A phenylalanine on a helix of the target, a MepB family protein from Xenorhabdus, sits amid a hydrophobic patch, with the CDR2 loop of a nanobody binder gathered around it. Nothing here is measured: every structure and outcome is computed.

Target: MGQFVTLWKRPTPDSEIMPFEQRDNIDFCMIATHSGNKKGIFLFNTHILIKKGIFSTQAKAGKRAIRIYPSWVSPISKQAIQTQKWQSSYFINLANQIAAFEQFHKLFSYRDY

Starting binder: QVQLVESGGGLVQAGDSLRLSCAASGRTFGLVEEGWFRQAPGKERERVASIILIVGLTDYADSVKGRFTISRDNAKRTLYLQMNTLKPEDTAVYYCAAFRAYGDYYWGQGTQVTVSS

Folding the sequences together gives this model.
């Protein structure tokens, strides 16, 4: 089962919540997650968040929340499986220090601007 | 721009310890990784130790595991390398480096460590 994560802003104290936008100049979104002794981090860049419709663009409103699927869950629905598949490229399982370090290094060097 | 200044190098005997420091200044917001590198005469620069700043995850070259420890004082923006049980093979110029997610990186001037037998 995935984990529900809110991902929104209030432009002013009185405004309604809204999705983050392409123009917010955010480089990364980091989401820490755990289950018992299992720990991991999703490190999403702005490009993938726009591509997946999470950050708003002028053409399309984004989302105020997403579900994340760490490597230790086994979703059943096709939508959840497909979501886990693309998220896995941005997931760092902290159980293996060497692999985790290499994945951090890869993701920090990734350039899609 | 980020400036990195190493200190703490010197001449020591085999078996001794040294602690290197690297003070960071300038626009340090957005740095994601820092590390120590070294270059011995006639050899290529090699990574010694690194730390991923946001999670504190560390990694070490095999040749220094168990002897060297990387750490960071976030309030002082200072990276440390504690080098214990030094060997003549550790003789090198030691550089600190800082890294942004988009490939920008910064190097210090280096500090000499010489370990005599």
């Amino acid at each position: 089962m995935g984990q529900f994560v809110t991902l929104w802003k209030r432009p002013t104290p009185d405004s309604e919540i809204m999705p983050f936008e392409q123009r917010d100049n955010i480089d990364f979104c980091m989401i820490a997650t755990h289950s018992g002794n299992k720990k991991g981090i999703f490190l999403f860049n702005t490009h993938i968040l726009i591509k997946k419709g999470i950050f708003s663009t002028q053409a399309k409103a984004g989302k105020r929340a997403i579900r994340i699927y760490p490597s230790w869950v086994s979703p059943i629905s096709k939508q959840a499986i497909q979501t886990q598949k693309w998220q896995s490229s941005y997931f760092i399982n902290l159980a293996n220090q060497i692999a985790a370090f290499e994945q951090f290094h890869k993701l920090f060097s990734y350039r899609d601007y | 721009q980020v400036q990195l200044v190493e200190s703490g190098g010197g001449l020591v005997q085999a078996g001794d310890s040294l602690r290197l420091s690297c003070a960071a200044s300038g626009r340090t917001f957005g740095l994601v990784e820092e590390g120590w590198f070294r270059q011995a005469p006639g050899k290529e620069r090699e990574r010694v130790a690194s730390i991923i700043l946001i999670v504190g995850l560390t990694d070490y070259a095999d040749s220094v595991k168990g002897r060297f420890t990387i750490s960071r004082d976030n309030a002082k923006r200072t990276l440390y390398l504690q080098m214990n049980t030094l060997k003549p093979e550790d003789t090198a110029v030691y550089y600190c480096a800082a890294f942004r997610a988009y490939g920008d990186y910064y190097w210090g001037q280096g500090t000499q460590v010489t370990v005599s037998s």

Numbering runs sequentially along each chain, not by an antibody scheme. That phenylalanine, target F101, meets binder S50, I52, L57 and D59. Binder V32 and A101 lie against target F108, and binder E33 hydrogen-bonds to target H105. Each mutant makes replacements in the parent, the best binder so far.

## Mutant 1

Would S50→R + T58→Y + F99→R + R100→Y compromise the binder's hold?

Result: Unlikely; the predicted hold tightens, and this becomes the parent. Binder R50 keeps serine's contact with target F101, and R99 newly grazes target H105. Position 58 stays marginal and 100 unengaged, so the contacts hardly explain the gain.

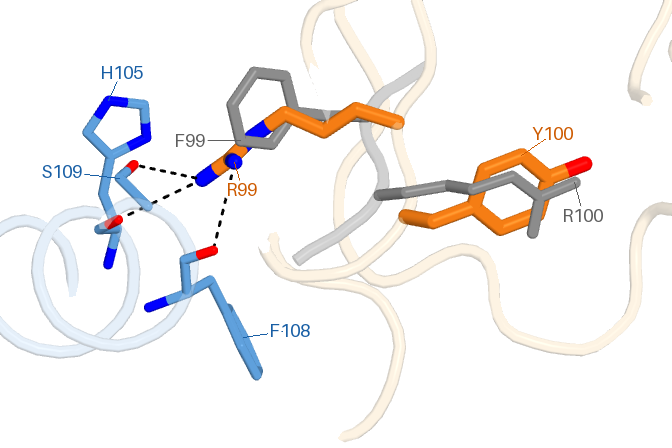
F99→R + R100→Y near target H105, F108 and S109, with old side chains gray, new ones orange and target residues blue. In every panel, a dashed line is a polar contact in that particular model; the discussion ignores those that don't recur across predictions.

## Mutant 2

Does R50→T + V55→Y improve binding?

Result: No, a large predicted regression, with no reliable pose. The parent's R50 meets target F101 and its V55 meets target I41. Tyrosine may crowd valine's hydrophobic spot, but either replacement could be responsible.

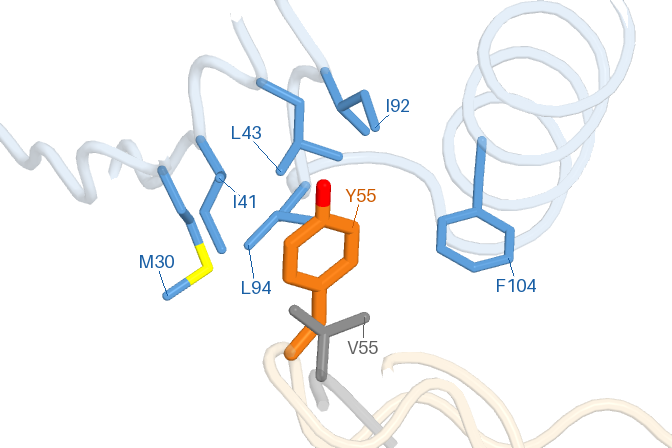
V55→Y among target M30, I41 and F104.

## Mutant 3

Might E33→R + Y102→D make a weaker binder?

Result: Yes, far weaker in prediction, and its placement is uncertain. Reversing the charge plausibly disrupts binder E33's hydrogen bond to target H105, while aspartate poorly replaces an aromatic ring against target F108.

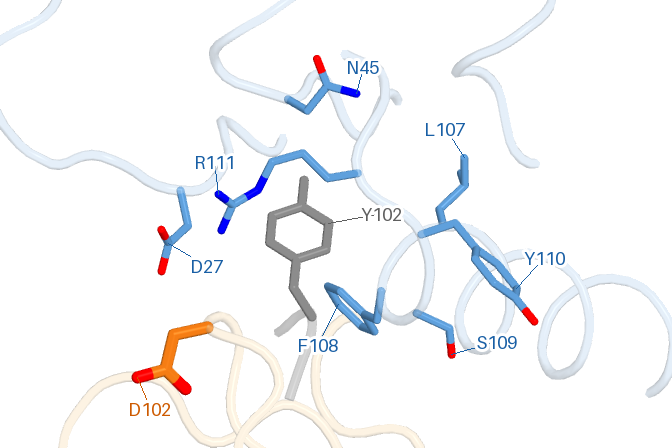
Y102→D, laid onto the parent's pose, near target D27, F108 and Y110.

## Mutant 4

Would I54→F + Y58→T loosen the hold?

Result: Unlikely; the modelled hold strengthens, and both replacements carry forward. Binder F54 gives up isoleucine's contact with target M30, and position 58 still only brushes target F101. Elsewhere, binder D104 gains a hydrogen bond to target Y113, so the benefit may be indirect.

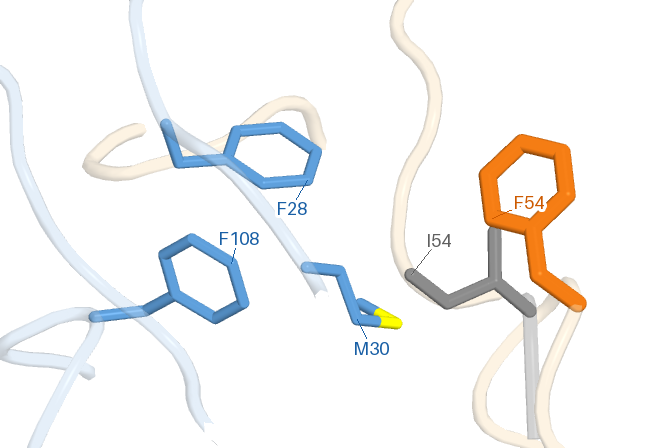
I54→F beside target F28, M30 and F108.

## Mutant 5

Is R99→D + Y102→N an improvement?

Result: No, a steep computed regression, without a trustworthy pose. The parent's R99 rests on target Y110, and its Y102 on target D27 and F108. Short polar side chains probably cannot cover these surfaces.

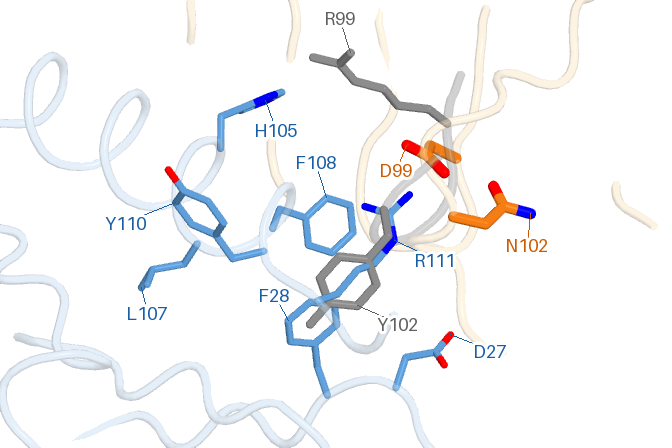
R99→D + Y102→N near target D27, F108 and Y110.

## Mutant 6

Does R99→A + D104→N weaken the binder?

Result: Yes, predicted binding is much weaker. Binder positions 99 and 100 lose their contacts with target Y110. Neutral N104 still touches target R111, but lacks aspartate's salt bridge to it and hydrogen bond to target Y113, suggesting that the charge matters.

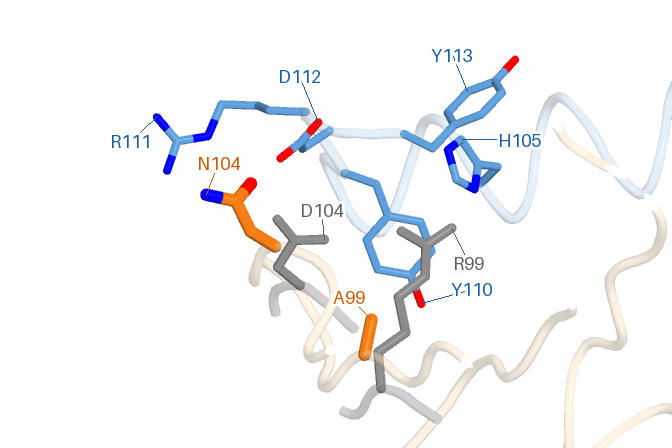
R99→A + D104→N near target Y110, R111 and Y113.

## Mutant 7

Would I52→V + Y105→E compromise the hold?

Result: Yes, severely, by prediction. Binder V52 still reaches target F101 and F104, but E105 loses tyrosine's contact with target Y113. Binder V32, L57 and Y100 also shed contacts, suggesting a broader loosening.

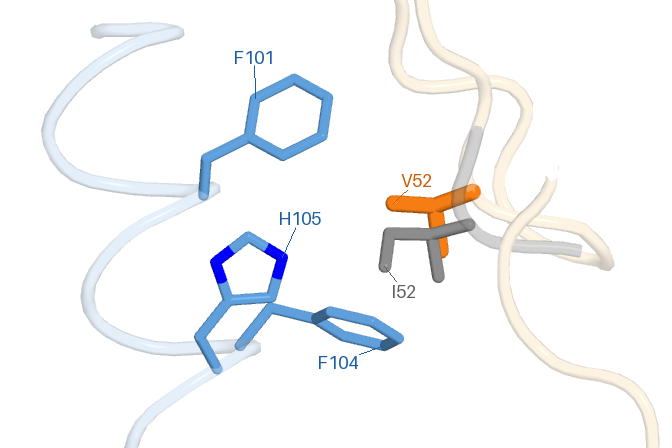
I52→V beside target F101, F104 and H105.

## Mutant 8

Does E33→H + R99→W + Y100→M + Y102→V improve binding?

Result: No, modelled binding falls sharply, and no dependable pose emerges. The replaced residues engage target H105, Y110, D27 and F108 in the parent; with so much altered, no single cause stands out.

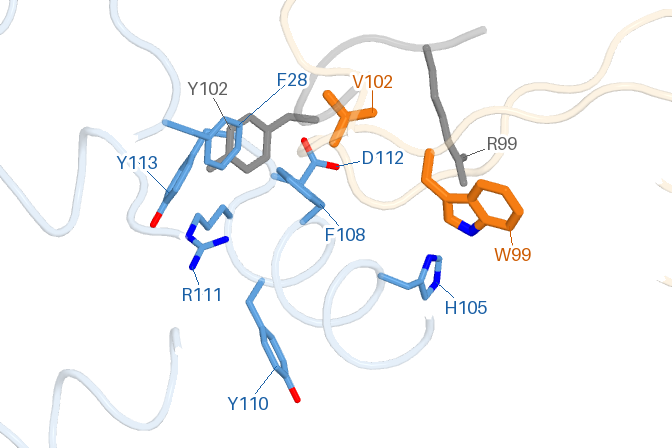
R99→W + Y102→V near target H105, F108 and Y110.

## Mutant 9

Might V32→D + D104→F make a weaker binder?

Result: Yes, it is predicted to be far weaker, with its position unresolved. Binder D32 would press a charge against target F28 and F108, while binder F104 cannot form aspartate's salt bridge with target R111. Either mismatch could suffice.

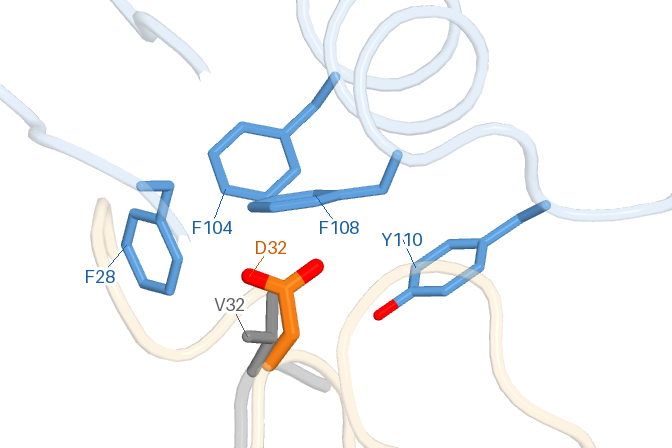
V32→D, laid onto the parent's pose, near target F28, F104 and F108.

## Mutant 10

Would L57→A + D59→N loosen the hold?

Result: Yes, greatly, in the model, leaving no convincing pose. The parent's L57 spans target L94, Q97, A100 and F101, a surface alanine is probably too small to cover. Binder position 59, against target F101, changes too and may contribute.

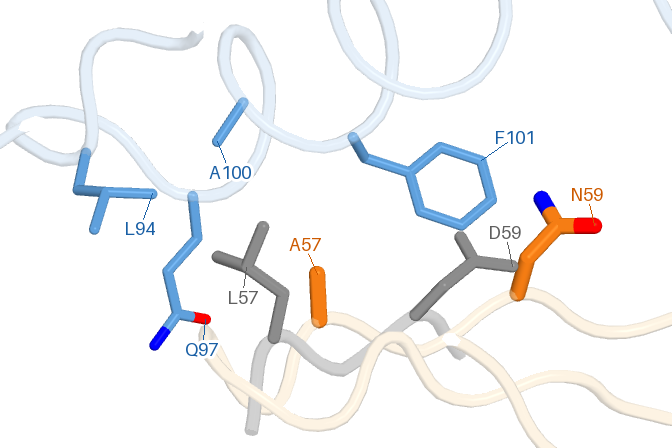
L57→A + D59→N beside target L94, Q97, A100 and F101.

## Mutant 11

Is V55→Y + Y100→N an improvement?

Result: No, a large predicted regression, with uncertain placement. The parent's V55 nestles against target I41 and F104, while its Y100 has a backbone hydrogen bond with target Y110. As in mutant 2, crowding by Y55 is plausible but not isolated.

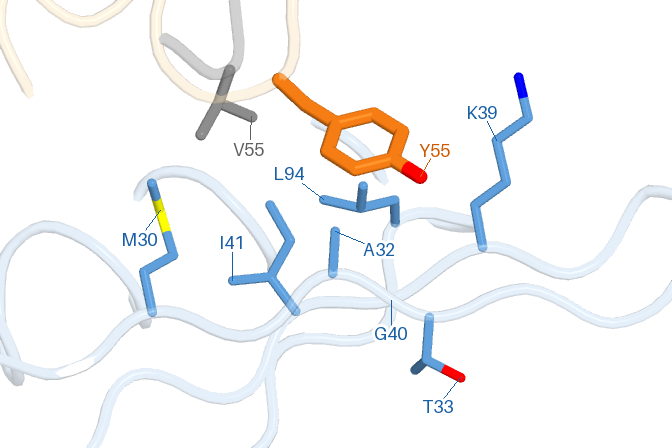
V55→Y near target M30, I41 and L94.

## Mutant 12

Does R99→G + Y100→F + G103→D + D104→K weaken the binder?

Result: Yes, computed binding is far weaker. Binder positions 99 and 100 release target Y110, and D103 merely skims target S109 and R111. Binder K104 puts a positive charge where aspartate pairs with target R111. A new backbone hydrogen bond between binder Y102 and target F108 evidently cannot compensate.

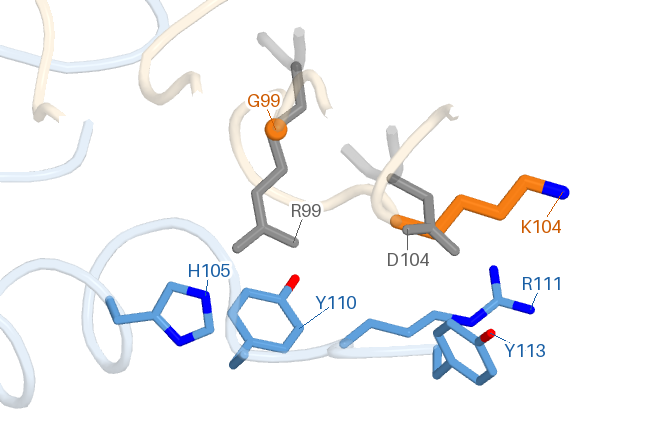
R99→G + D104→K near target Y110, R111 and Y113.

## Mutant 13

Would R50→S + R99→W compromise the hold?

Result: Yes, a large loss is predicted. Binder S50 still meets target F101, but W99 finds no lasting partner, and hydrogen bonds to target Y110 and Y113 disappear. Bulk alone seems no substitute for arginine.

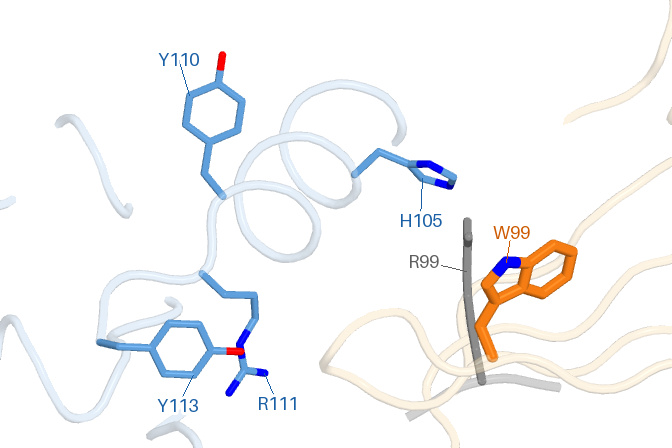
R99→W near target H105, Y110 and Y113.

## Mutant 14

Does D59→Y + Y105→H improve binding?

Result: No, a major modelled regression. Binder Y59 stays against target F101, but H105 and framework F37 lose target Y113. Binder R99 and Y102 gain hydrogen bonds, apparently not enough. Like mutant 7, this suggests Y105's ring is useful.

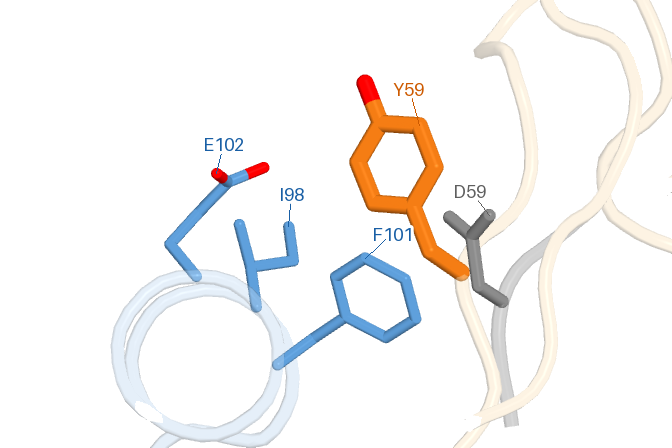
D59→Y beside target I98, F101 and E102.

## Mutant 15

Might R50→S + R99→L + Y100→R + A101→P make a weaker binder?

Result: Yes, predicted binding weakens. The pose shifts: binder P101 keeps target F28 but loses F108, L99 only brushes target H105, and D104 loses its salt bridge to target R111. Fresh contacts from binder I52 and Y102 may cushion the loss.

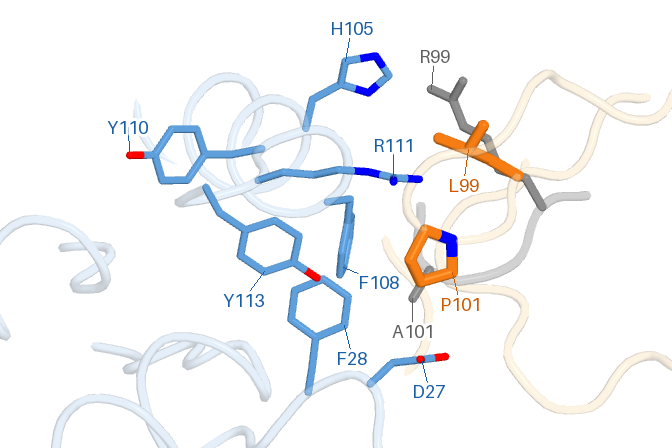
R99→L + A101→P near target F28, H105 and F108.

## Mutant 16

Would F54→I + Y100→R loosen the hold?

Result: Unlikely; the predicted hold tightens, and both replacements are kept. Binder I54 regains target M30, while R100 has no lasting contact. Binder R50 gains a salt bridge to target E102, and R99 a hydrogen bond to target F108's backbone. These may outweigh some lost hydrophobic contacts and binder D59's approach to the like-charged target E102.

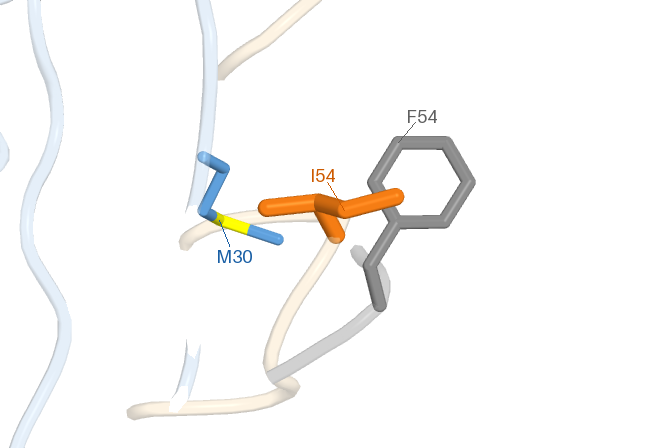
F54→I beside target M30.

## What the target wants

Mutant 16 is the best design overall: QVQLVESGGGLVQAGDSLRLSCAASGRTFGLVEEGWFRQAPGKERERVARIILIVGLTDYADSVKGRFTISRDNAKRTLYLQMNTLKPEDTAVYYCAARRAYGDYYWGQGTQVTVSS

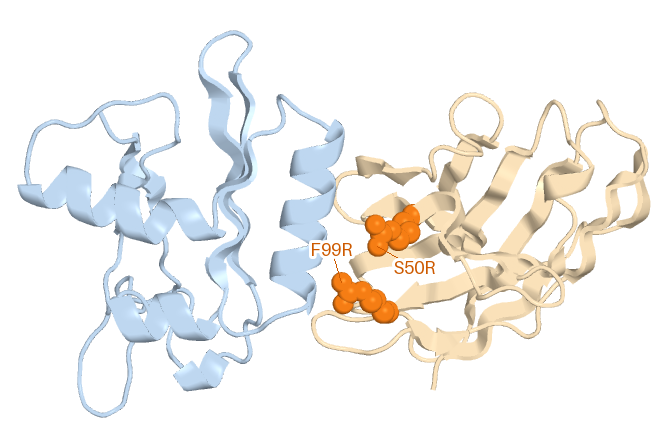
The final complex, target pale blue and binder pale orange, with side chains that differ from the start as orange spheres.

After the reversions, only S50→R + F99→R remain. Together they give far better predicted binding than the start, with a moderately confident interface.

The predictions favor arginine at both positions, probably because it combines a long nonpolar stem with a charged tip. Binder R50 lies against target F101 and pairs with E102; binder R99 lies against target F108 and hydrogen-bonds to its backbone, H105 and S109.

They also favor aliphatic side chains at binder 52, 54, 55 and 57 over target M30, F101 and F104, and small nonpolar ones at binder 32 and 101 against target F108. Binder E33 supplies a hydrogen bond to target H105, and aromatic Y102 covers target F28 and F108 through R111. Binder D104 and Y105 seem worth keeping, although their contacts belong to earlier parents.

The predictions disfavor mutants that put charge against the phenylalanines, enlarge binder V55, shrink L57 or Y102, or remove R99 or the charge of D104. Each warning is an inference, since these replacements always come with others.